Scientist: Our target is a DUF1905 domain-containing protein from Acinetobacter, and the binder we are changing is a nanobody.

Target sequence: MIDNERQFSVESTVQRYSGAGGWHYVIVPKKQAMEIKNYLLQRQSWGLISVTVTVGQSVWKTSIFPDKQSEGYLLPLKAEIRNKEKIYLGDSILFSIALSV

Starting nanobody, numbered sequentially along the chain: QVQLQESGGGLVQAGGSLRLSCTTSGFTFSDAIMSWFRQAPGEEREFVGAIIVFPDYTDYADSVKGRFTISRDNAKNTFYLQMNSLKTEDTAVYYCAKAADFAGFGRPEYMDYWGQGTQVTVSS

Backbone model:
Amino acid sequence: MIDNERQFSVESTVQRYSGAGGWHYVIVPKKQAMEIKNYLLQRQSWGLISVTVTVGQSVWKTSIFPDKQSEGYLLPLKAEIRNKEKIYLGDSILFSIALSV
Amino acid sequence: QVQLQESGGGLVQAGGSLRLSCTTSGFTFSDAIMSWFRQAPGEEREFVGAIIVFPDYTDYADSVKGRFTISRDNAKNTFYLQMNSLKTEDTAVYYCAKAADFAGFGRPEYMDYWGQGTQVTVSS
């Protein structure tokens, strides 16, 4: 109940990092990233942002990372979730992010 | 079997510098999610900073930002914490730690493996 006010819905395209590891990810666009950053400044939190992510039937805890190119956040998509939800490179997906206190 | 070994601790005067090393084995170094923590006597472990290969990211606690730098040497499977402008409040046992994933980043309860720690003592 307390976390409902800090959820952010995002639609973004699945990309793949071409370097080592070959991670799949999505970008939280600049607009929602600014809303998240403003919330964090009000709470004086530091470091990376711990989040709970929902995609389809899957809910999991992870972190999001500042992304300089987009001025947004990068959300890694681990293989377990991608397999369960049938998420592939190039898909546009809808996900929600809840900020944990 | 994951192994983490810190080294480089010691006694240093305030204003001085030290470089800590975390030598690693038993996991793919290029996928590493590594953090430095510290613990002063009677205190909880405190986040110092982290380095992640993907998305090629470093971050620091506000208390050390601008003074400490984390780096890596892939050829040696080693992470470093360069500590400059040391203060007496930086006195602690310093630990490197490894997480399995990005959950709870910066929180000690989400780390899967810990080194044994190295003592840093900053005298006034």

What is the site like?

Colleague: The target's strands present Tyr25, Phe65, Leu74 and Pro76, along with polar Lys61 and Ser63, while its loops add Tyr17, Trp23 and Leu48. All structures and binding outcomes here are a model's predictions, not measurements.

Scientist: Nanobody Ile52 touches target Phe65, and nanobody Pro55 touches target Phe65 and Leu74. Does binding survive isoleucine 52 to tryptophan with proline 55 to valine?

Colleague: No, it is predicted to weaken, so the starting design remains the current lead. No reliable pose emerges to show which change is responsible.

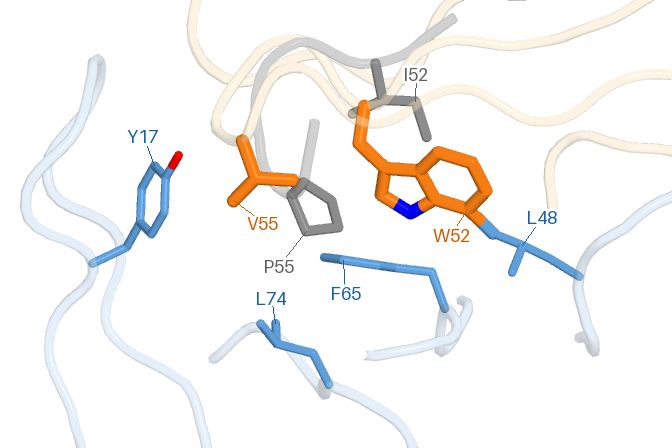
Isoleucine 52 to tryptophan and proline 55 to valine, old side chains gray and new orange, with target Phe65 and Leu74 in blue. These views use one predicted model apiece and draw its polar contacts as dashes; the text follows the consensus of the predictions, so the two can differ.

Scientist: Nanobody Phe54, in CDR2, lies against target Tyr17, Trp23, Tyr25 and Leu74. Does phenylalanine 54 to tryptophan favour binding or disfavour it?

Colleague: Favours it, in the prediction, and this candidate becomes the current lead. Tryptophan keeps those contacts and reaches target Pro76, so its larger ring probably fills this hydrophobic patch better.

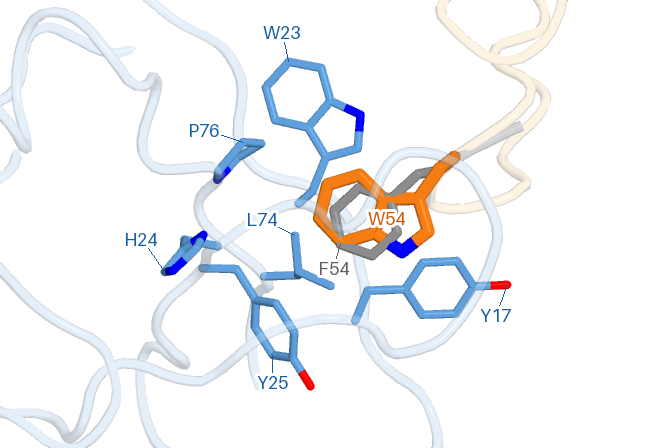
Phenylalanine 54 to tryptophan among target Tyr17, Trp23, Tyr25, Leu74 and Pro76.

Scientist: Consider proline 55 to valine alone, at the contact with target Phe65 and Leu74. Does it raise, lower, or preserve binding?

Colleague: It lowers predicted binding sharply, leaving no dependable pose. Valine is also hydrophobic, so proline's restraint on the loop backbone may be what matters.

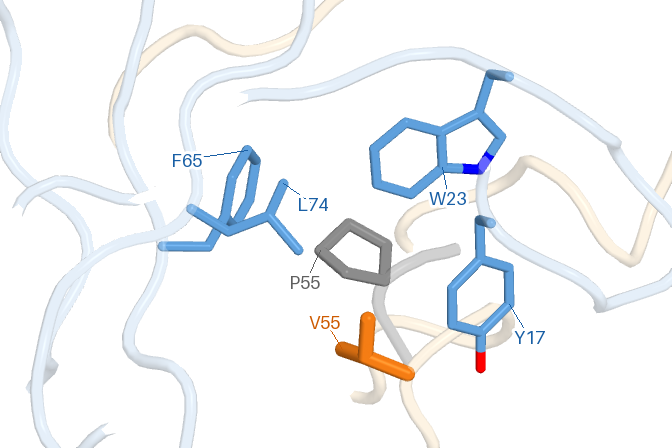
Proline 55 to valine beside target Phe65 and Leu74.

Scientist: Nanobody Trp54 occupies that hydrophobic patch, and its Phe105 meets target Leu48 and Phe65. Does binding survive tryptophan 54 to tyrosine plus phenylalanine 105 to tyrosine?

Colleague: No, modelled binding weakens greatly, and the nanobody's placement becomes uncertain. Burying hydroxyls against nonpolar surfaces could be costly, though neither change is isolated.

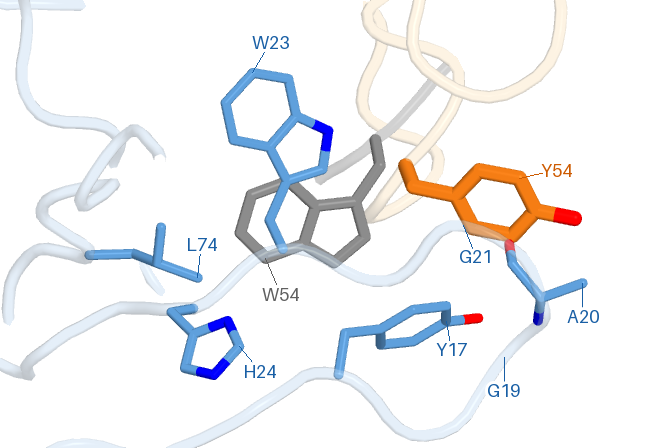
Tryptophan 54 to tyrosine near target Tyr17, Trp23 and Leu74.

Scientist: Does proline 55 to tyrosine, where proline rests on target Phe65 and Leu74, favour binding or disfavour it?

Colleague: Disfavours it, the model says. Tyrosine touches target Tyr17 and Leu74 and hydrogen-bonds to Asp67, but nanobody Trp54 loses target Tyr25, Leu74 and Pro76. That loss seems to outweigh the gains here and elsewhere.

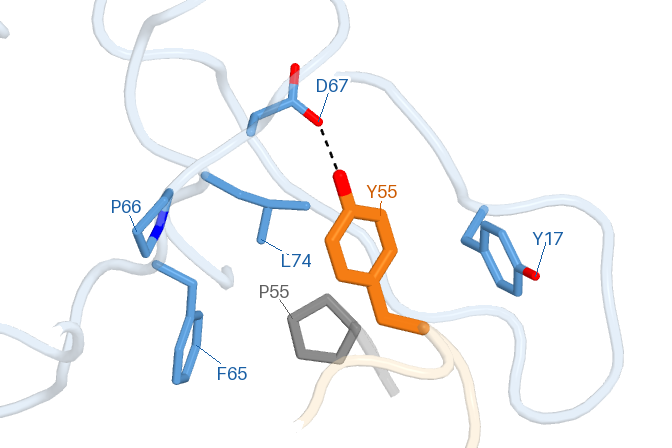
Proline 55 to tyrosine with target Tyr17, Phe65, Asp67 and Leu74.

Scientist: Consider isoleucine 52 to valine, trimming a side chain that touches target Phe65. Does it raise, lower, or preserve binding?

Colleague: It raises predicted binding greatly, and Val52 joins Trp54 in the current lead. Valine still meets target Phe65, and nanobody framework residue Phe47 gains target Leu48. Less bulk may let the surfaces settle together.

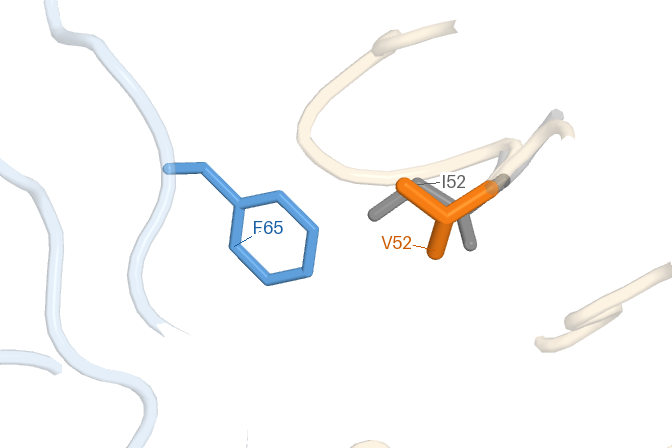
Isoleucine 52 to valine beside target Phe65.

Scientist: Nanobody Trp54 contacts target Tyr17, Trp23, Tyr25, Leu74 and Pro76. Does binding survive tryptophan 54 to proline intact?

Colleague: No, it is predicted to weaken severely. The nanobody shifts, and proline keeps only target Tyr17 and Trp23. A backbone hydrogen bond to the latter apparently cannot replace the broad ring's packing.

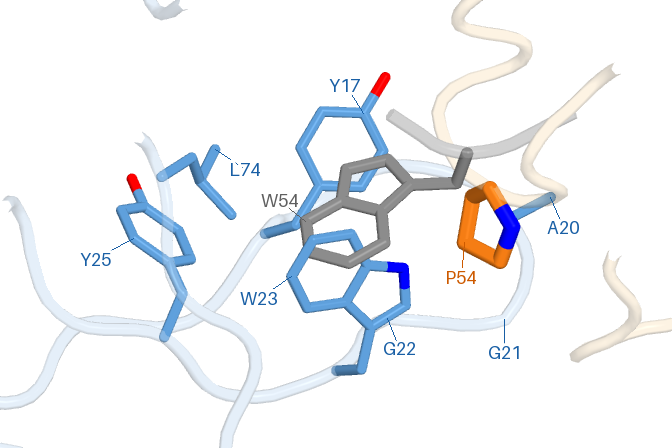
Tryptophan 54 to proline among target Tyr17, Trp23, Tyr25 and Leu74.

Scientist: With Val52 in place, nanobody Pro55 still touches target Phe65 and Leu74. Does proline 55 to valine now favour binding or disfavour it?

Colleague: Strongly disfavours it in the prediction, again without a credible pose. The smaller residue at 52 does not seem to relieve the need for proline.

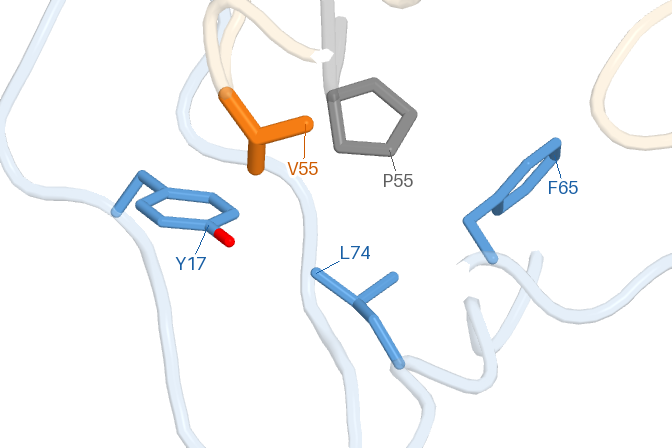
Proline 55 to valine near target Tyr17, Phe65 and Leu74.

Scientist: In CDR3, Phe102 lies against target Trp23, Phe65 and Pro76, and its backbone hydrogen-bonds to target Ser63. Does phenylalanine 102 to leucine raise, lower, or preserve binding?

Colleague: It lowers computed binding steeply, and the model cannot place this candidate reliably. Leucine probably lacks the flat face that suits those target rings.

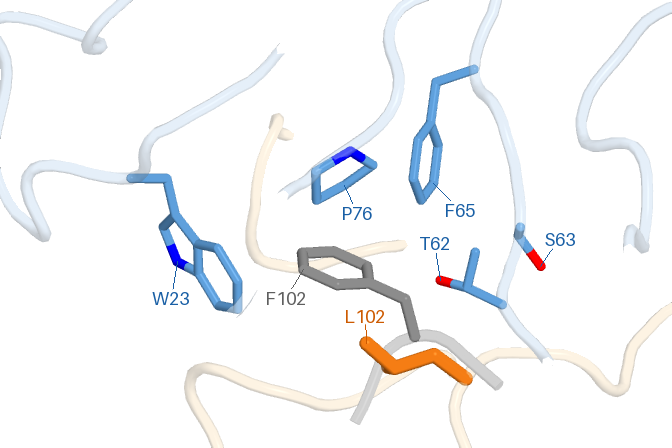
Phenylalanine 102 to leucine with target Trp23, Ser63, Phe65 and Pro76.

Scientist: Nanobody Trp54 and Pro55 together cover the target from Tyr17 across to Phe65. Does binding survive tryptophan 54 to proline with proline 55 to valine?

Colleague: No, the prediction is much weaker. In a shifted pose, Pro54 touches only target Tyr17, while Val55 meets target Tyr17 and Phe65. Moving proline one place along apparently cannot compensate for the missing ring.

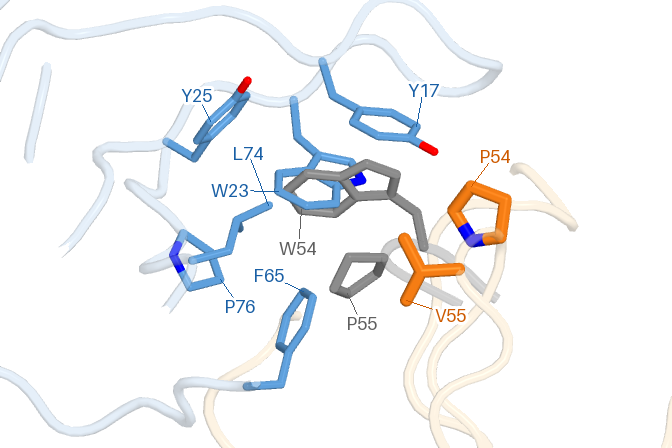
Tryptophan 54 to proline and proline 55 to valine near target Tyr17, Trp23 and Phe65.

Scientist: Ile33, in CDR1, has no consistent contact with the target. Does isoleucine 33 to leucine favour binding or disfavour it?

Colleague: Disfavours it, as modelled. Leucine makes no lasting contact either, so the contacts do not explain this result.

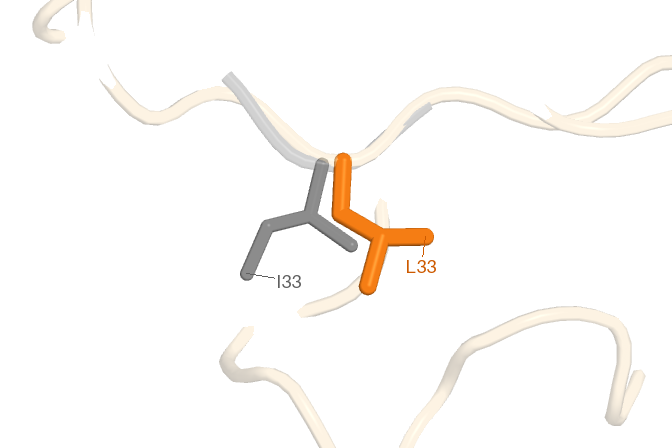
Isoleucine 33 to leucine, with no target residue near enough to draw.

Scientist: Nanobody Ser30 grazes target Ala20 and Gly21, while nanobody Tyr57 rests on target Phe65 and Pro66. Consider serine 30 to leucine with tyrosine 57 to methionine. Does binding rise, fall, or hold?

Colleague: Predicted binding falls a long way, with no trustworthy pose. Losing tyrosine's ring is a plausible cause, but the leucine could also contribute.

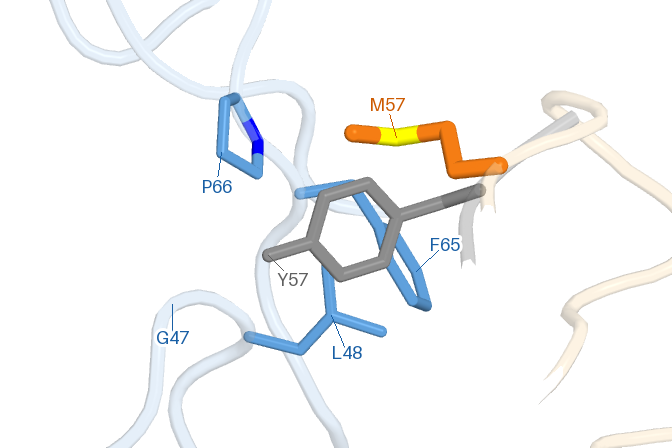
Tyrosine 57 to methionine beside target Leu48, Phe65 and Pro66.

Scientist: Does binding survive tryptophan 54 to arginine, replacing the ring that lies among the target's Tyr17, Trp23 and their hydrophobic neighbours?

Colleague: No, it is expected to weaken greatly. Arginine hydrogen-bonds to the backbone of target Ser18 and Ala20 but gives up tryptophan's packing. A flexible, charged side chain seems ill suited to this patch.

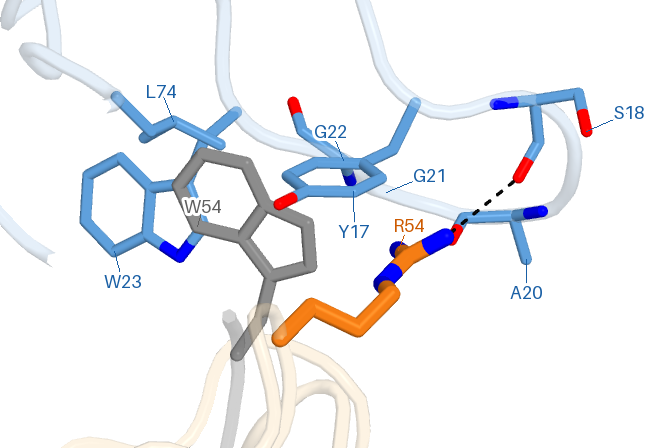
Tryptophan 54 to arginine with target Tyr17, Ser18, Ala20 and Trp23.

Scientist: Nanobody Ala103 sits against target Lys61. Does alanine 103 to threonine favour binding or disfavour it?

Colleague: Heavily disfavours it, by the prediction. Threonine hydrogen-bonds to that lysine's backbone, but nanobody Phe47 loses target Leu48. The branched side chain may be too bulky for a close fit.

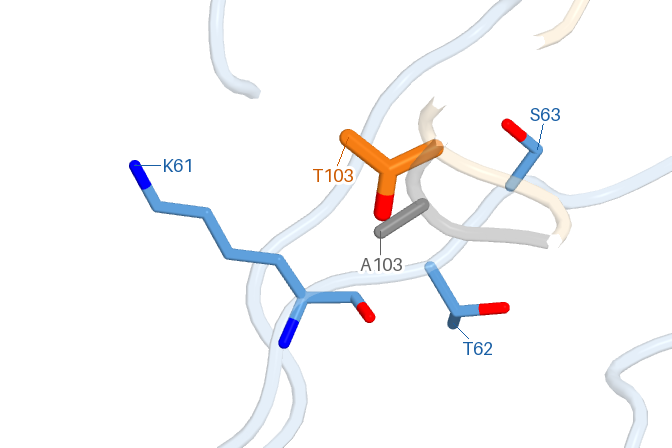
Alanine 103 to threonine beside target Lys61, Thr62 and Ser63.

Scientist: Consider isoleucine 33 to leucine with tryptophan 54 to proline. The isoleucine has no regular target partner, while the tryptophan spans the hydrophobic patch. Does the pair raise, lower, or preserve binding?

Colleague: It lowers modelled binding greatly. The nanobody moves, its Leu33 brushes target Leu48 and Ser63, and its Pro54 retains only target Tyr17 and Trp23. Each change is unfavourable alone, and losing tryptophan probably costs more.

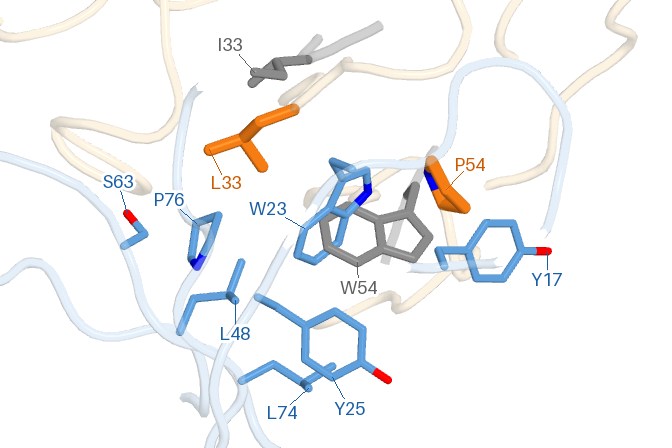
Isoleucine 33 to leucine and tryptophan 54 to proline with target Tyr17, Trp23, Leu48 and Ser63.

Scientist: Nanobody Tyr57 meets target Phe65 and Pro66, and nanobody Tyr110 just reaches target Lys61. Does binding survive tyrosine 57 to valine with tyrosine 110 to aspartate?

Colleague: No, computed binding drops sharply. In an altered pose, Val57 touches target Leu48 and Pro66, Asp110 has no stable partner, and nanobody Trp54 loses target Pro76. Either tyrosine might help orient the nanobody.

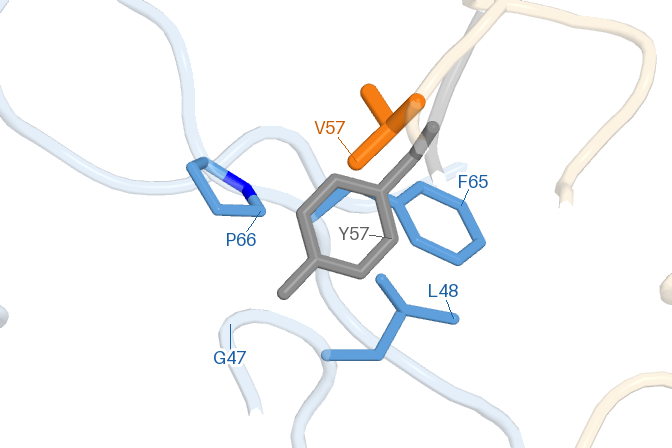
Tyrosine 57 to valine near target Leu48, Phe65 and Pro66.

Scientist: Nanobody Ala103 touches target Lys61, and nanobody Phe105 touches target Leu48 and Phe65. Does alanine 103 to aspartate with phenylalanine 105 to tryptophan favour binding or disfavour it?

Colleague: Strongly disfavours it, in the model. Aspartate lies against the lysine with no salt bridge predicted. Tryptophan keeps target Leu48 but trades Phe65 for a hydrogen bond to Ser63. Either larger side chain could be crowding the interface.

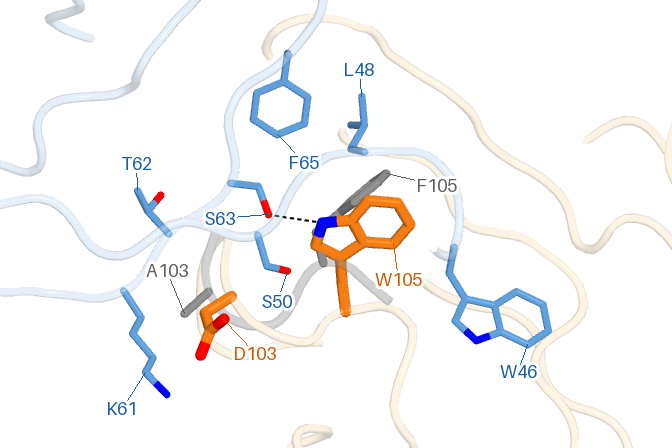
Alanine 103 to aspartate and phenylalanine 105 to tryptophan with target Leu48, Lys61, Ser63 and Phe65.

Scientist: Nanobody Phe102 contacts target Trp23, Phe65, Pro76 and, through its backbone, Ser63. Nanobody Gly106 skims target Leu48. Does phenylalanine 102 to tyrosine with glycine 106 to asparagine raise, lower, or preserve binding?

Colleague: It raises predicted binding, making this candidate the current lead. Both positions keep their contacts. Nanobody Asp31 gains a hydrogen bond to target Trp23, and target Leu48 now meets nanobody Tyr57 instead of Phe47. A subtle adjustment of fit may explain the gain, but neither change can be credited alone.

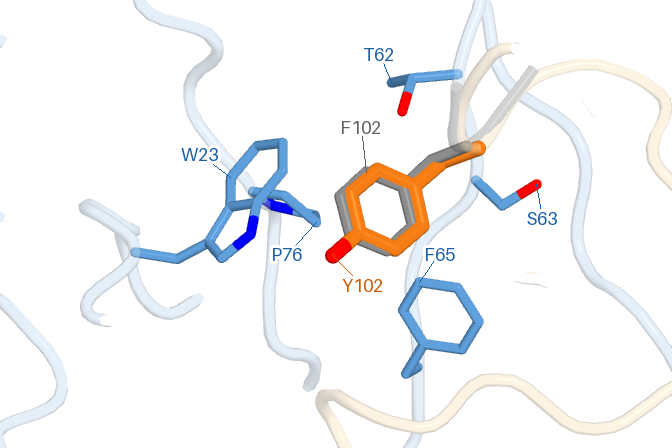
Phenylalanine 102 to tyrosine among target Trp23, Ser63, Phe65 and Pro76.

Scientist: Which design is best overall?

Colleague: That one, carrying isoleucine 52 to valine, phenylalanine 54 to tryptophan, phenylalanine 102 to tyrosine and glycine 106 to asparagine. It is predicted to bind far better than the start, with moderate confidence in its interface.

Its sequence is: QVQLQESGGGLVQAGGSLRLSCTTSGFTFSDAIMSWFRQAPGEEREFVGAIVVWPDYTDYADSVKGRFTISRDNAKNTFYLQMNSLKTEDTAVYYCAKAADYAGFNRPEYMDYWGQGTQVTVSS

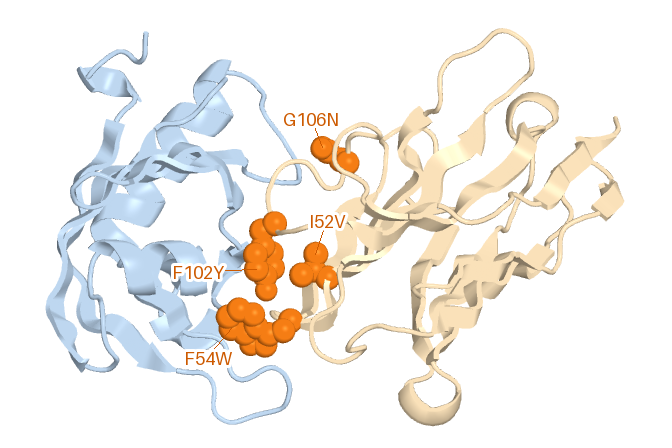
The final complex, with the target pale blue, the nanobody pale orange and side chains that differ from the start as orange spheres.

Scientist: So what does this target want from a binder?

Colleague: The predictions favour closely fitted hydrophobic packing from CDR2 and CDR3. In CDR2, that means tryptophan at 54 across target Tyr17, Trp23, Tyr25, Leu74 and Pro76, with compact valine at 52 and proline at 55 against target Phe65. In CDR3, they favour an aromatic ring at 102 and small alanine at 103. Nanobody Tyr57 and Phe105, both against target Leu48 and Phe65, look worth keeping, although that evidence comes only from paired changes. Nanobody Ile33 is preferred to leucine despite having no steady contact.

The predictions argue against shrinking or charging position 54, replacing the proline at 55, removing the ring at 102 or enlarging 103. New hydrogen bonds at 54, 55 or 103 do not appear to repay the packing lost with them.